Biochemist: The target is a lipocalin-like domain-containing protein from Marinoscillum, and the binder is an 89-residue minibinder.

Target: MKNHLPLFALIALLLVVSCKDKEEPAPPHEVGVWALDSYLFINFPSEFEGYEGLAYDIDELSFGNGVVYDDYTLVLEKDGTYSLEIGVTGPDINDAGTWEIDDDELKLESTEDNDDQDWTIEKNEEDDLWLSFETQSAFIPDIYFDTVTQKYIDYLNTLTDQQLDSVSNAISRVVSFDLVYVFERD

Starting binder: MEILADIFLFLKKDGSYEVVVNTEDPDLKKFVEDELERMGPSPVNILKVYKKLKKKYGERLRYSNPLGADPRTRESYTKITIKKADPNE

The two are predicted to dock like this:
């Protein structure tokens, strides 16, 4: 009688070992150090299609009180904490707290005395994280000229104050769109 | 090149407007703030201020509607920018 180890038992053992090697999922892409590279504007109403995909580098937009960002760094830690450091002219702006993902939303809950943030995740890849939020702007107006605003503003400057009042609803429109913060892995 | 002033009209979440005047020129700041306090902050009234400023500053004055917004407040704005005078002119 051959004292041969049953080939099926050895193969079965090897197959069990092979199956156990695939149980761990890949780490979430969002964990890391993210540096803001640029802004992207999307999802305009159809009458504002000319703005769709408009993009600016980080230093090309100013925010409240004339602030321009020199850098904008978001750190998402594996333990569910975040930190945010924004370099501006003057004192840096800092924030920290906890983060979580719920479907396609990244939620930041500040443990500092700051507002919470809810982002839509537009892209979450190894080296790219795109975070967006819906916002709105008061456009003056939707009438087309050679340039977006300045020639039309110069025309409006020829009107009297009473004439401006009479057309105020036509020249003040609130338009909703998505603003995307385009992050790259640092 | 150099900026004398930035004048912002913010659209807040509740639909109201807020004016912010960023300048080191105290007379300009007071003028703009007093005018918009009297008239109320609005897109039409910021244009009325632009019109008055255009008479004084001419081609140094720019009206823009940049689409940037603070992600925490989600406030966007309209802006009037006034350049500093060219020191060689």
């Amino acid at each position: 009688m051959k004292n041969h180890l049953p080939l099926f038992a050895l193969i079965a053992l090897l197959l069990v070992v092979s199956c156990k090697d695939k149980e761990e999922p890949a780490p979430p892409h969002e964990v890391g150090v993210w540096a803001l590279d640029s802004y992207l504007f999307i999802n305009f109403p159809s009458e504002f299609e000319g703005y769709e995909g408009l993009a600016y580098d980080i230093d090309e937009l100013s925010f409240g009180n004339g602030v321009v960002y020199d850098d904008y760094t978001l750190v998402l830690e594996k333990d569910g904490t975040y930190s945010l450091e924004i370099g501006v002219t003057g004192p840096d702006i800092n924030d920290a707290g906890t983060w979580e993902i719920d479907d396609d939303e990244l939620k930041l809950e500040s443990t500092e005395d700051n507002d919470d943030q809810d982002w839509t995740i537009e892209k979450n890849e190894e080296d790219d994280l795109w975070l967006s939020f819906e916002t709105q702007s008061a456009f003056i107006p939707d009438i087309y000229f050679d340039t977006v605003t300045q020639k039309y503003i110069d025309y409006l400057n020829t009107l009297t104050d009473q004439q401006l009042d009479s057309v105020s609803n036509a020249i003040s429109r609130v338009v909703s769109f998505d603003l995307v913060y385009v992050f790259e892995r640092d | 090149m150099e900026i004398l002033a930035d004048i912002f009209l913010f659209l807040k979440k509740d639909g109201s407007y807020e004016v912010v005047v960023n300048t080191e020129d105290p007379d300009l700041k007071k003028f703009v703030e007093d005018e918009l306090e009297r008239m109320g902050p609005s897109p039409v009234n910021i244009l009325k201020v632009y019109k008055k400023l255009k008479k004084k500053y001419g081609e140094r004055l720019r009206y823009s509607n940049p689409l940037g917004a603070d992600p925490r407040t989600r406030e966007s704005y309209t802006k009037i920018t006034i350049k500093k005078a060219d020191p060689n002119e």

Where do they meet?

Structural biologist: The binder's second helix lies against the target's helical region around Ile153 and Leu164. Its strands and loops meet a sheet rich in aromatics, including target Phe133, Phe139 and Tyr181. Every structure and outcome here is predicted, and none is measured.

Biochemist: Is my colleague right that changing valine 44 to histidine and leucine 67 to valine weakens binding?

Structural biologist: No, predicted binding is comparable, so the starting design remains the current lead. In a shifted pose, binder His44 adds hydrogen bonds to target Leu164 and Ser168. The shorter Val67, however, largely loses leucine's packing against target Phe41, Phe44, Phe139 and Phe177. Gain and loss may cancel.

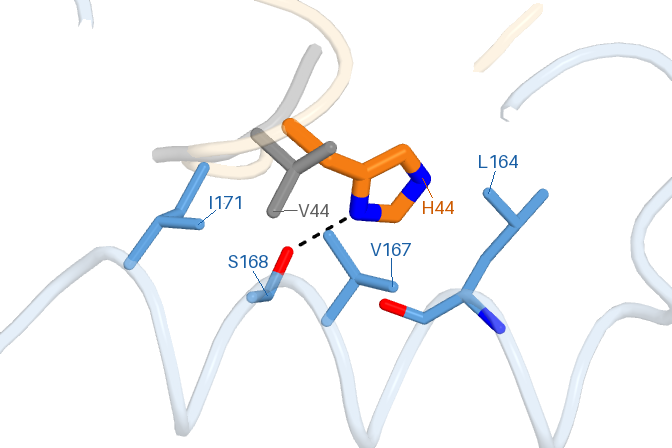
Valine 44 to histidine near target Leu164 and Ser168, with the old side chain gray, the new one orange and target residues blue. Only one of the repeated predictions is pictured each time, with dashes for its possible hydrogen bonds; the text counts only contacts that most of the models share.

Biochemist: Does proline 43 to aspartate, with tyrosine 77 to histidine, sacrifice binding strength?

Structural biologist: Yes, predicted strength falls, and no reliable pose emerges. In the lead, binder Pro43 rests on target Ile140 and Ser172, while Tyr77 touches Phe63 and hydrogen-bonds to the backbone of Ser62. A charge beside isoleucine or a shorter ring could each hurt.

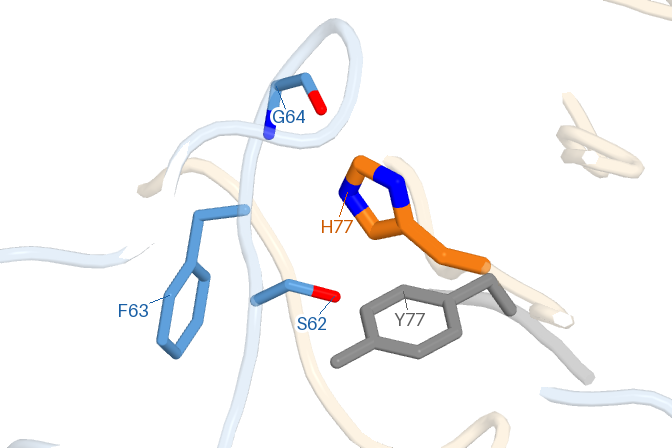
Tyrosine 77 to histidine near target Ser62, Phe63 and Gly64.

Biochemist: How would leucine 11 to glutamate and lysine 48 to leucine change engagement?

Structural biologist: Modelled engagement weakens sharply, leaving the pose uncertain. Binder Leu11 normally covers target Gln136 through Ala138 and Val174, and Lys48 forms a salt bridge with Asp165. The variant puts charge on a largely nonpolar contact and removes it from an ionic one; either may be responsible.

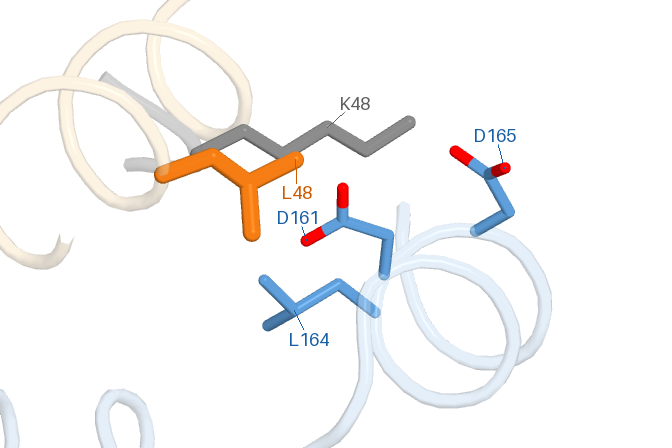
Lysine 48 to leucine near target Asp161, Leu164 and Asp165.

Biochemist: Does valine 44 to isoleucine, with leucine 47 to isoleucine, bind more poorly than the current lead?

Structural biologist: Yes, it is predicted to, and its placement is unclear. Binder Val44 sits against target Leu164 and Ser168, and Leu47 against Ile140. Both positions stay hydrophobic, so the helix may be sensitive to added bulk or altered branching.

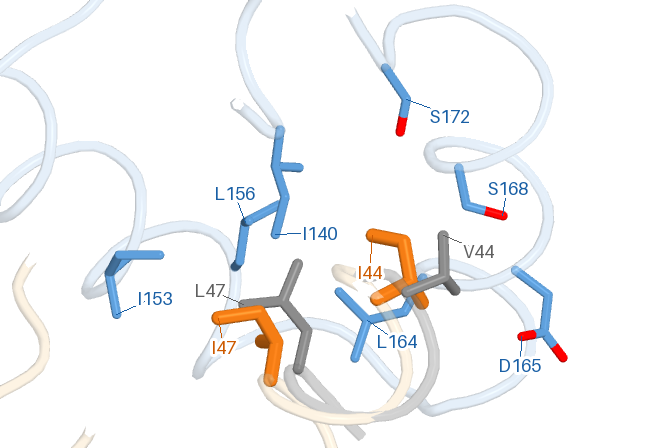
Valine 44 and leucine 47 to isoleucine near target Ile140, Leu164 and Ser168.

Biochemist: Is strength sacrificed with phenylalanine 8 to tryptophan and valine 44 to asparagine?

Structural biologist: Yes, the computed loss is large, with no dependable pose. Binder Phe8 lies against target Gly66, where tryptophan may not fit, and Asn44 offers Leu164 less nonpolar surface. Polarity at 44 is not a full explanation, since the histidine variant holds up.

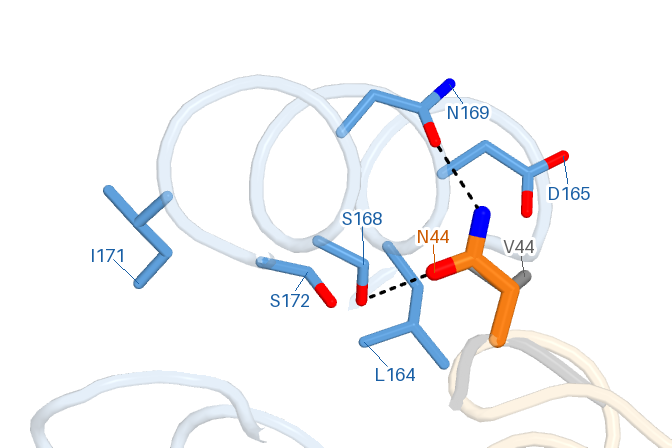
Valine 44 to asparagine near target Leu164, Asp165 and Ser168.

Biochemist: What does proline 71 to methionine do to engagement?

Structural biologist: It strengthens predicted engagement, and this variant becomes the current lead. Binder Met71 keeps the loop's contacts with target Trp119 and Tyr181 but leaves Phe133. The pose shifts, bringing binder Val44 onto target Leu156 and Val167 and breaking Lys48's salt bridge. Replacing a rigid proline may let the whole binder settle better.

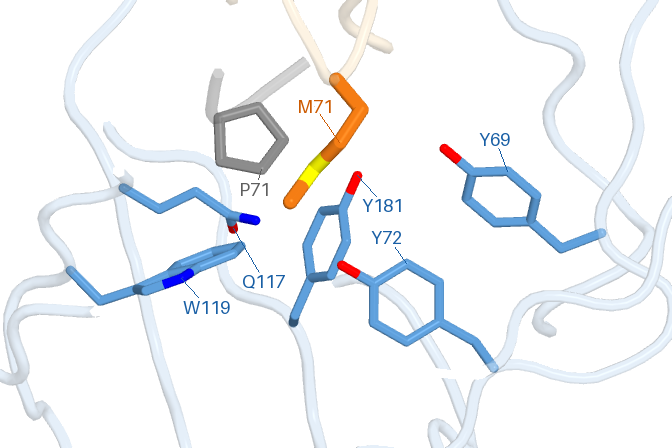
Proline 71 to methionine near target Trp119 and Tyr181.

Biochemist: Would lysine 51 to phenylalanine and arginine 74 to isoleucine bind less well than that lead?

Structural biologist: Yes, far less well in the prediction, which finds no convincing pose. Binder Lys51 and Arg74 donate hydrogen bonds to the backbones of target Val148 and Asp118, respectively, and Arg74 also lies against Phe133. Neither new side chain can supply such bonds, which may explain the drop.

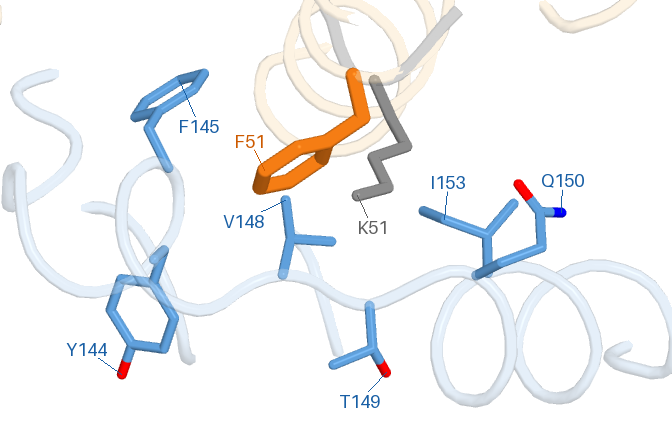
Lysine 51 to phenylalanine near target Val148, Thr149 and Ile153.

Biochemist: Does asparagine 65 to glutamine cost binding strength?

Structural biologist: Yes, predicted strength drops steeply. Binder Gln65 still touches target Phe139 and adds hydrogen bonds to Ser137 and the backbones of Ala138 and Phe139. But the pose moves, pulling binder Pro43 off target Ile140 and Val44 off Leu156. The new bonds apparently fail to repay the lost packing.

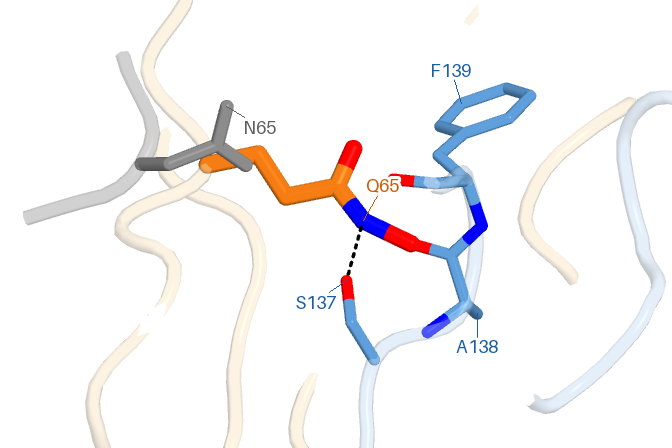
Asparagine 65 to glutamine near target Ser137, Ala138 and Phe139.

Biochemist: How would glycine 68 to threonine and alanine 69 to valine affect engagement?

Structural biologist: Computed engagement is much weaker, and the pose is unresolved. Binder Gly68 only grazes target Phe41, Leu61, Phe63 and Leu179, while Ala69 meets Phe133. Branched side chains may crowd this strand, or the backbone may need glycine's flexibility.

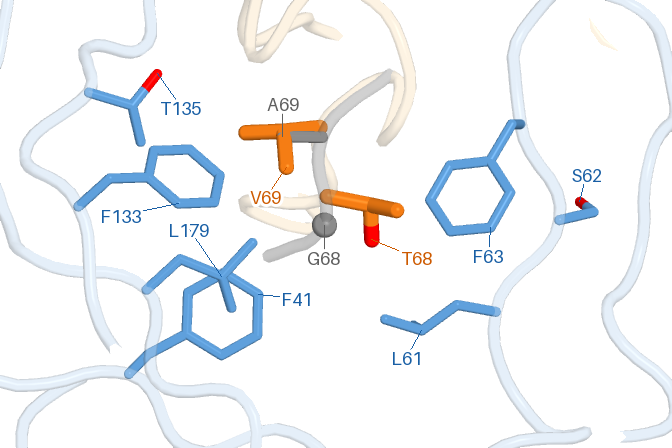
Glycine 68 to threonine and alanine 69 to valine near target Phe41, Phe63 and Phe133.

Biochemist: My colleague expects leucine 11 to lysine to bind more poorly. Is that so?

Structural biologist: Yes, the predicted penalty is large. Binder Leu11 fits against target Gln136, Ser137 and Val174, whereas lysine merely brushes Val174. Binder Arg74 also loses its backbone hydrogen bond to target Thr135. This lone mutation suggests the spot needs a compact hydrophobic group.

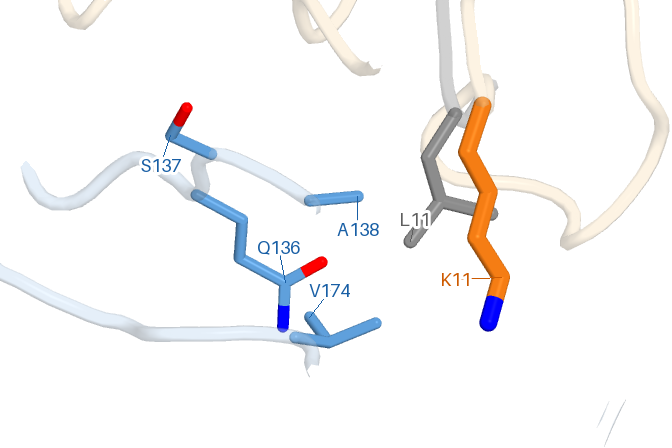
Leucine 11 to lysine near target Gln136, Ser137 and Val174.

Biochemist: Does arginine 74 to isoleucine, with glutamate 75 to arginine, give up strength?

Structural biologist: Yes, a great deal in the model, with no trustworthy pose. Binder Glu75 hardly reaches target Thr135, while replacing Arg74 again removes the bond to Asp118. That shared mutation is suspect, though it never appears alone.

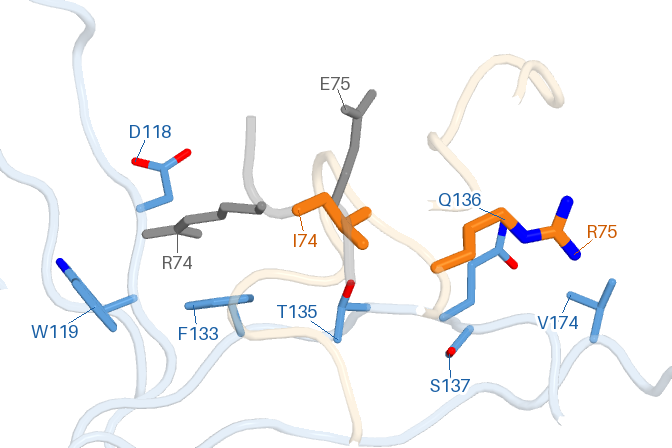
Arginine 74 to isoleucine and glutamate 75 to arginine near target Asp118, Phe133 and Thr135.

Biochemist: How does engagement respond to leucine 11 to glutamine and glutamate 75 to aspartate?

Structural biologist: It is predicted to weaken greatly, without a settled pose. Binder position 75 has little contact to lose, so suspicion falls on Leu11's packing against target Val174. Acidic, basic and neutral polar replacements there all accompany large losses.

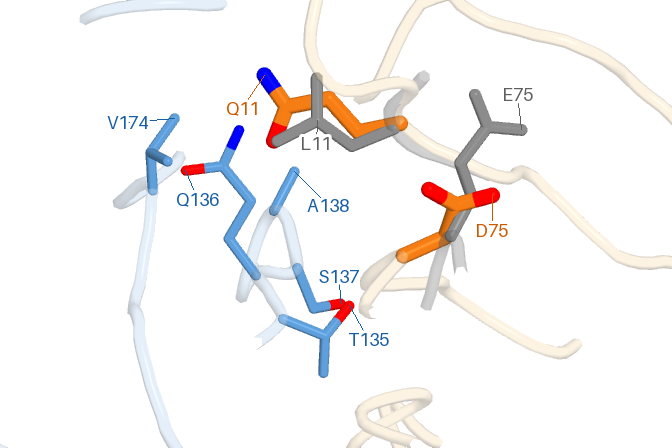
Leucine 11 to glutamine and glutamate 75 to aspartate near target Thr135, Gln136 and Val174.

Biochemist: Is tyrosine 77 to leucine a poorer binder than the current lead?

Structural biologist: Yes, it is predicted to be much poorer, and cannot be placed reliably. Leucine lacks the hydroxyl that lets binder Tyr77 bond to the backbone of target Ser62. The earlier histidine variant also declines, so tyrosine's reach may matter, or its role in the binder's fold.

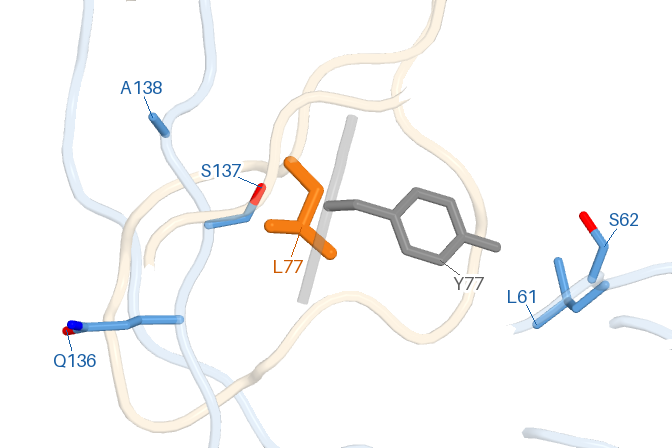
Tyrosine 77 to leucine near target Leu61 and Ser62.

Biochemist: Do methionine 71 to leucine and glutamate 75 to serine sacrifice strength?

Structural biologist: No, predicted strength improves, making this the current lead. As the pose shifts, binder Leu71 leaves target Trp119 and nestles among Tyr39, Tyr69, Tyr72 and Tyr181, its backbone hydrogen-bonding to Tyr69 and Tyr181. Leucine plausibly suits this aromatic pocket. Binder Ser75 makes only glancing contact, but could contribute to the shift.

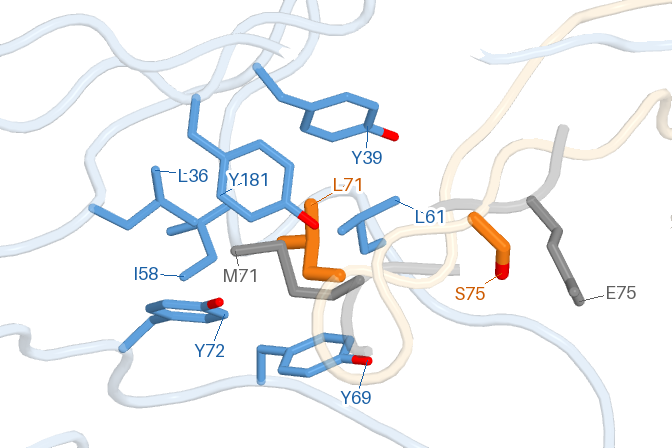
Methionine 71 to leucine and glutamate 75 to serine, with target Tyr39, Tyr69, Tyr72 and Tyr181.

Biochemist: How would lysine 52 to histidine and leucine 67 to phenylalanine alter engagement?

Structural biologist: Modelled engagement strengthens, and both mutations carry forward. Binder Phe67 retains leucine's contacts with target Phe44, Tyr51, Phe139 and Phe177, loses Phe41 and a backbone bond to Tyr56, and adds Phe48, Ser137 and Val175. The ring probably fills this aromatic cluster better. Binder position 52 has no lasting target contact either way, though an indirect effect remains possible.

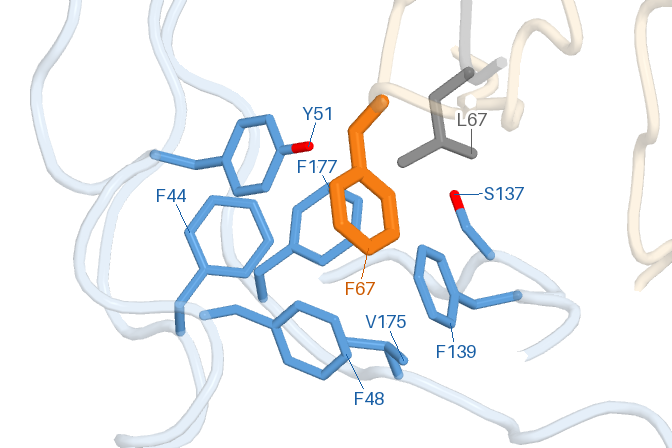
Leucine 67 to phenylalanine among target Phe44, Phe48, Tyr51, Phe139 and Phe177.

Biochemist: Which design is best overall?

Structural biologist: That last variant, predicted to be far better than the start, with a confidently modelled interface. It carries lysine 52 to histidine, leucine 67 to phenylalanine, proline 71 to leucine and glutamate 75 to serine.

Final binder: MEILADIFLFLKKDGSYEVVVNTEDPDLKKFVEDELERMGPSPVNILKVYKHLKKKYGERLRYSNPFGADLRTRSSYTKITIKKADPNE

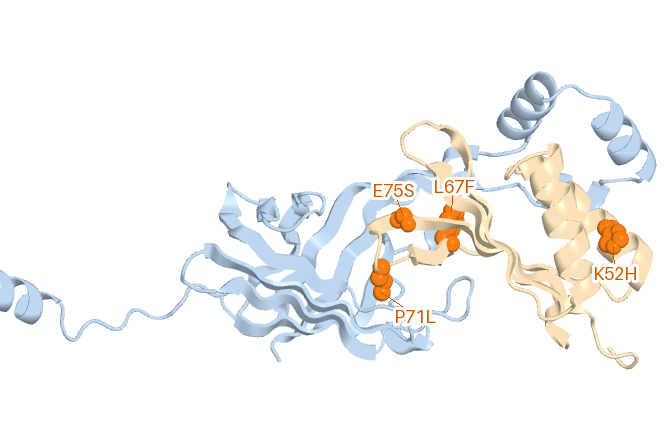
The final complex, with the target pale blue, the binder pale orange and side chains that differ from the start as orange spheres.

Biochemist: What does this target want from a binder?

Structural biologist: The predictions favor hydrophobic side chains in its aromatic pockets: phenylalanine at binder position 67 and leucine at 71, each introduced alongside another mutation. They also favor keeping binder Leu11 against target Val174, and the nonpolar helix face of Pro43, Val44 and Leu47 against the target's helical region. Long, basic side chains appear to suit binder positions 51 and 74, though that evidence comes from paired mutations. Binder Tyr77 seems worth keeping, even though it makes no clear target contact in the final pose.

On the binder, the predictions argue against polar residues at 11, lengthening Asn65 to glutamine and enlarging 68 and 69 together. They also warn against hydrogen bonds gained at the expense of packing elsewhere.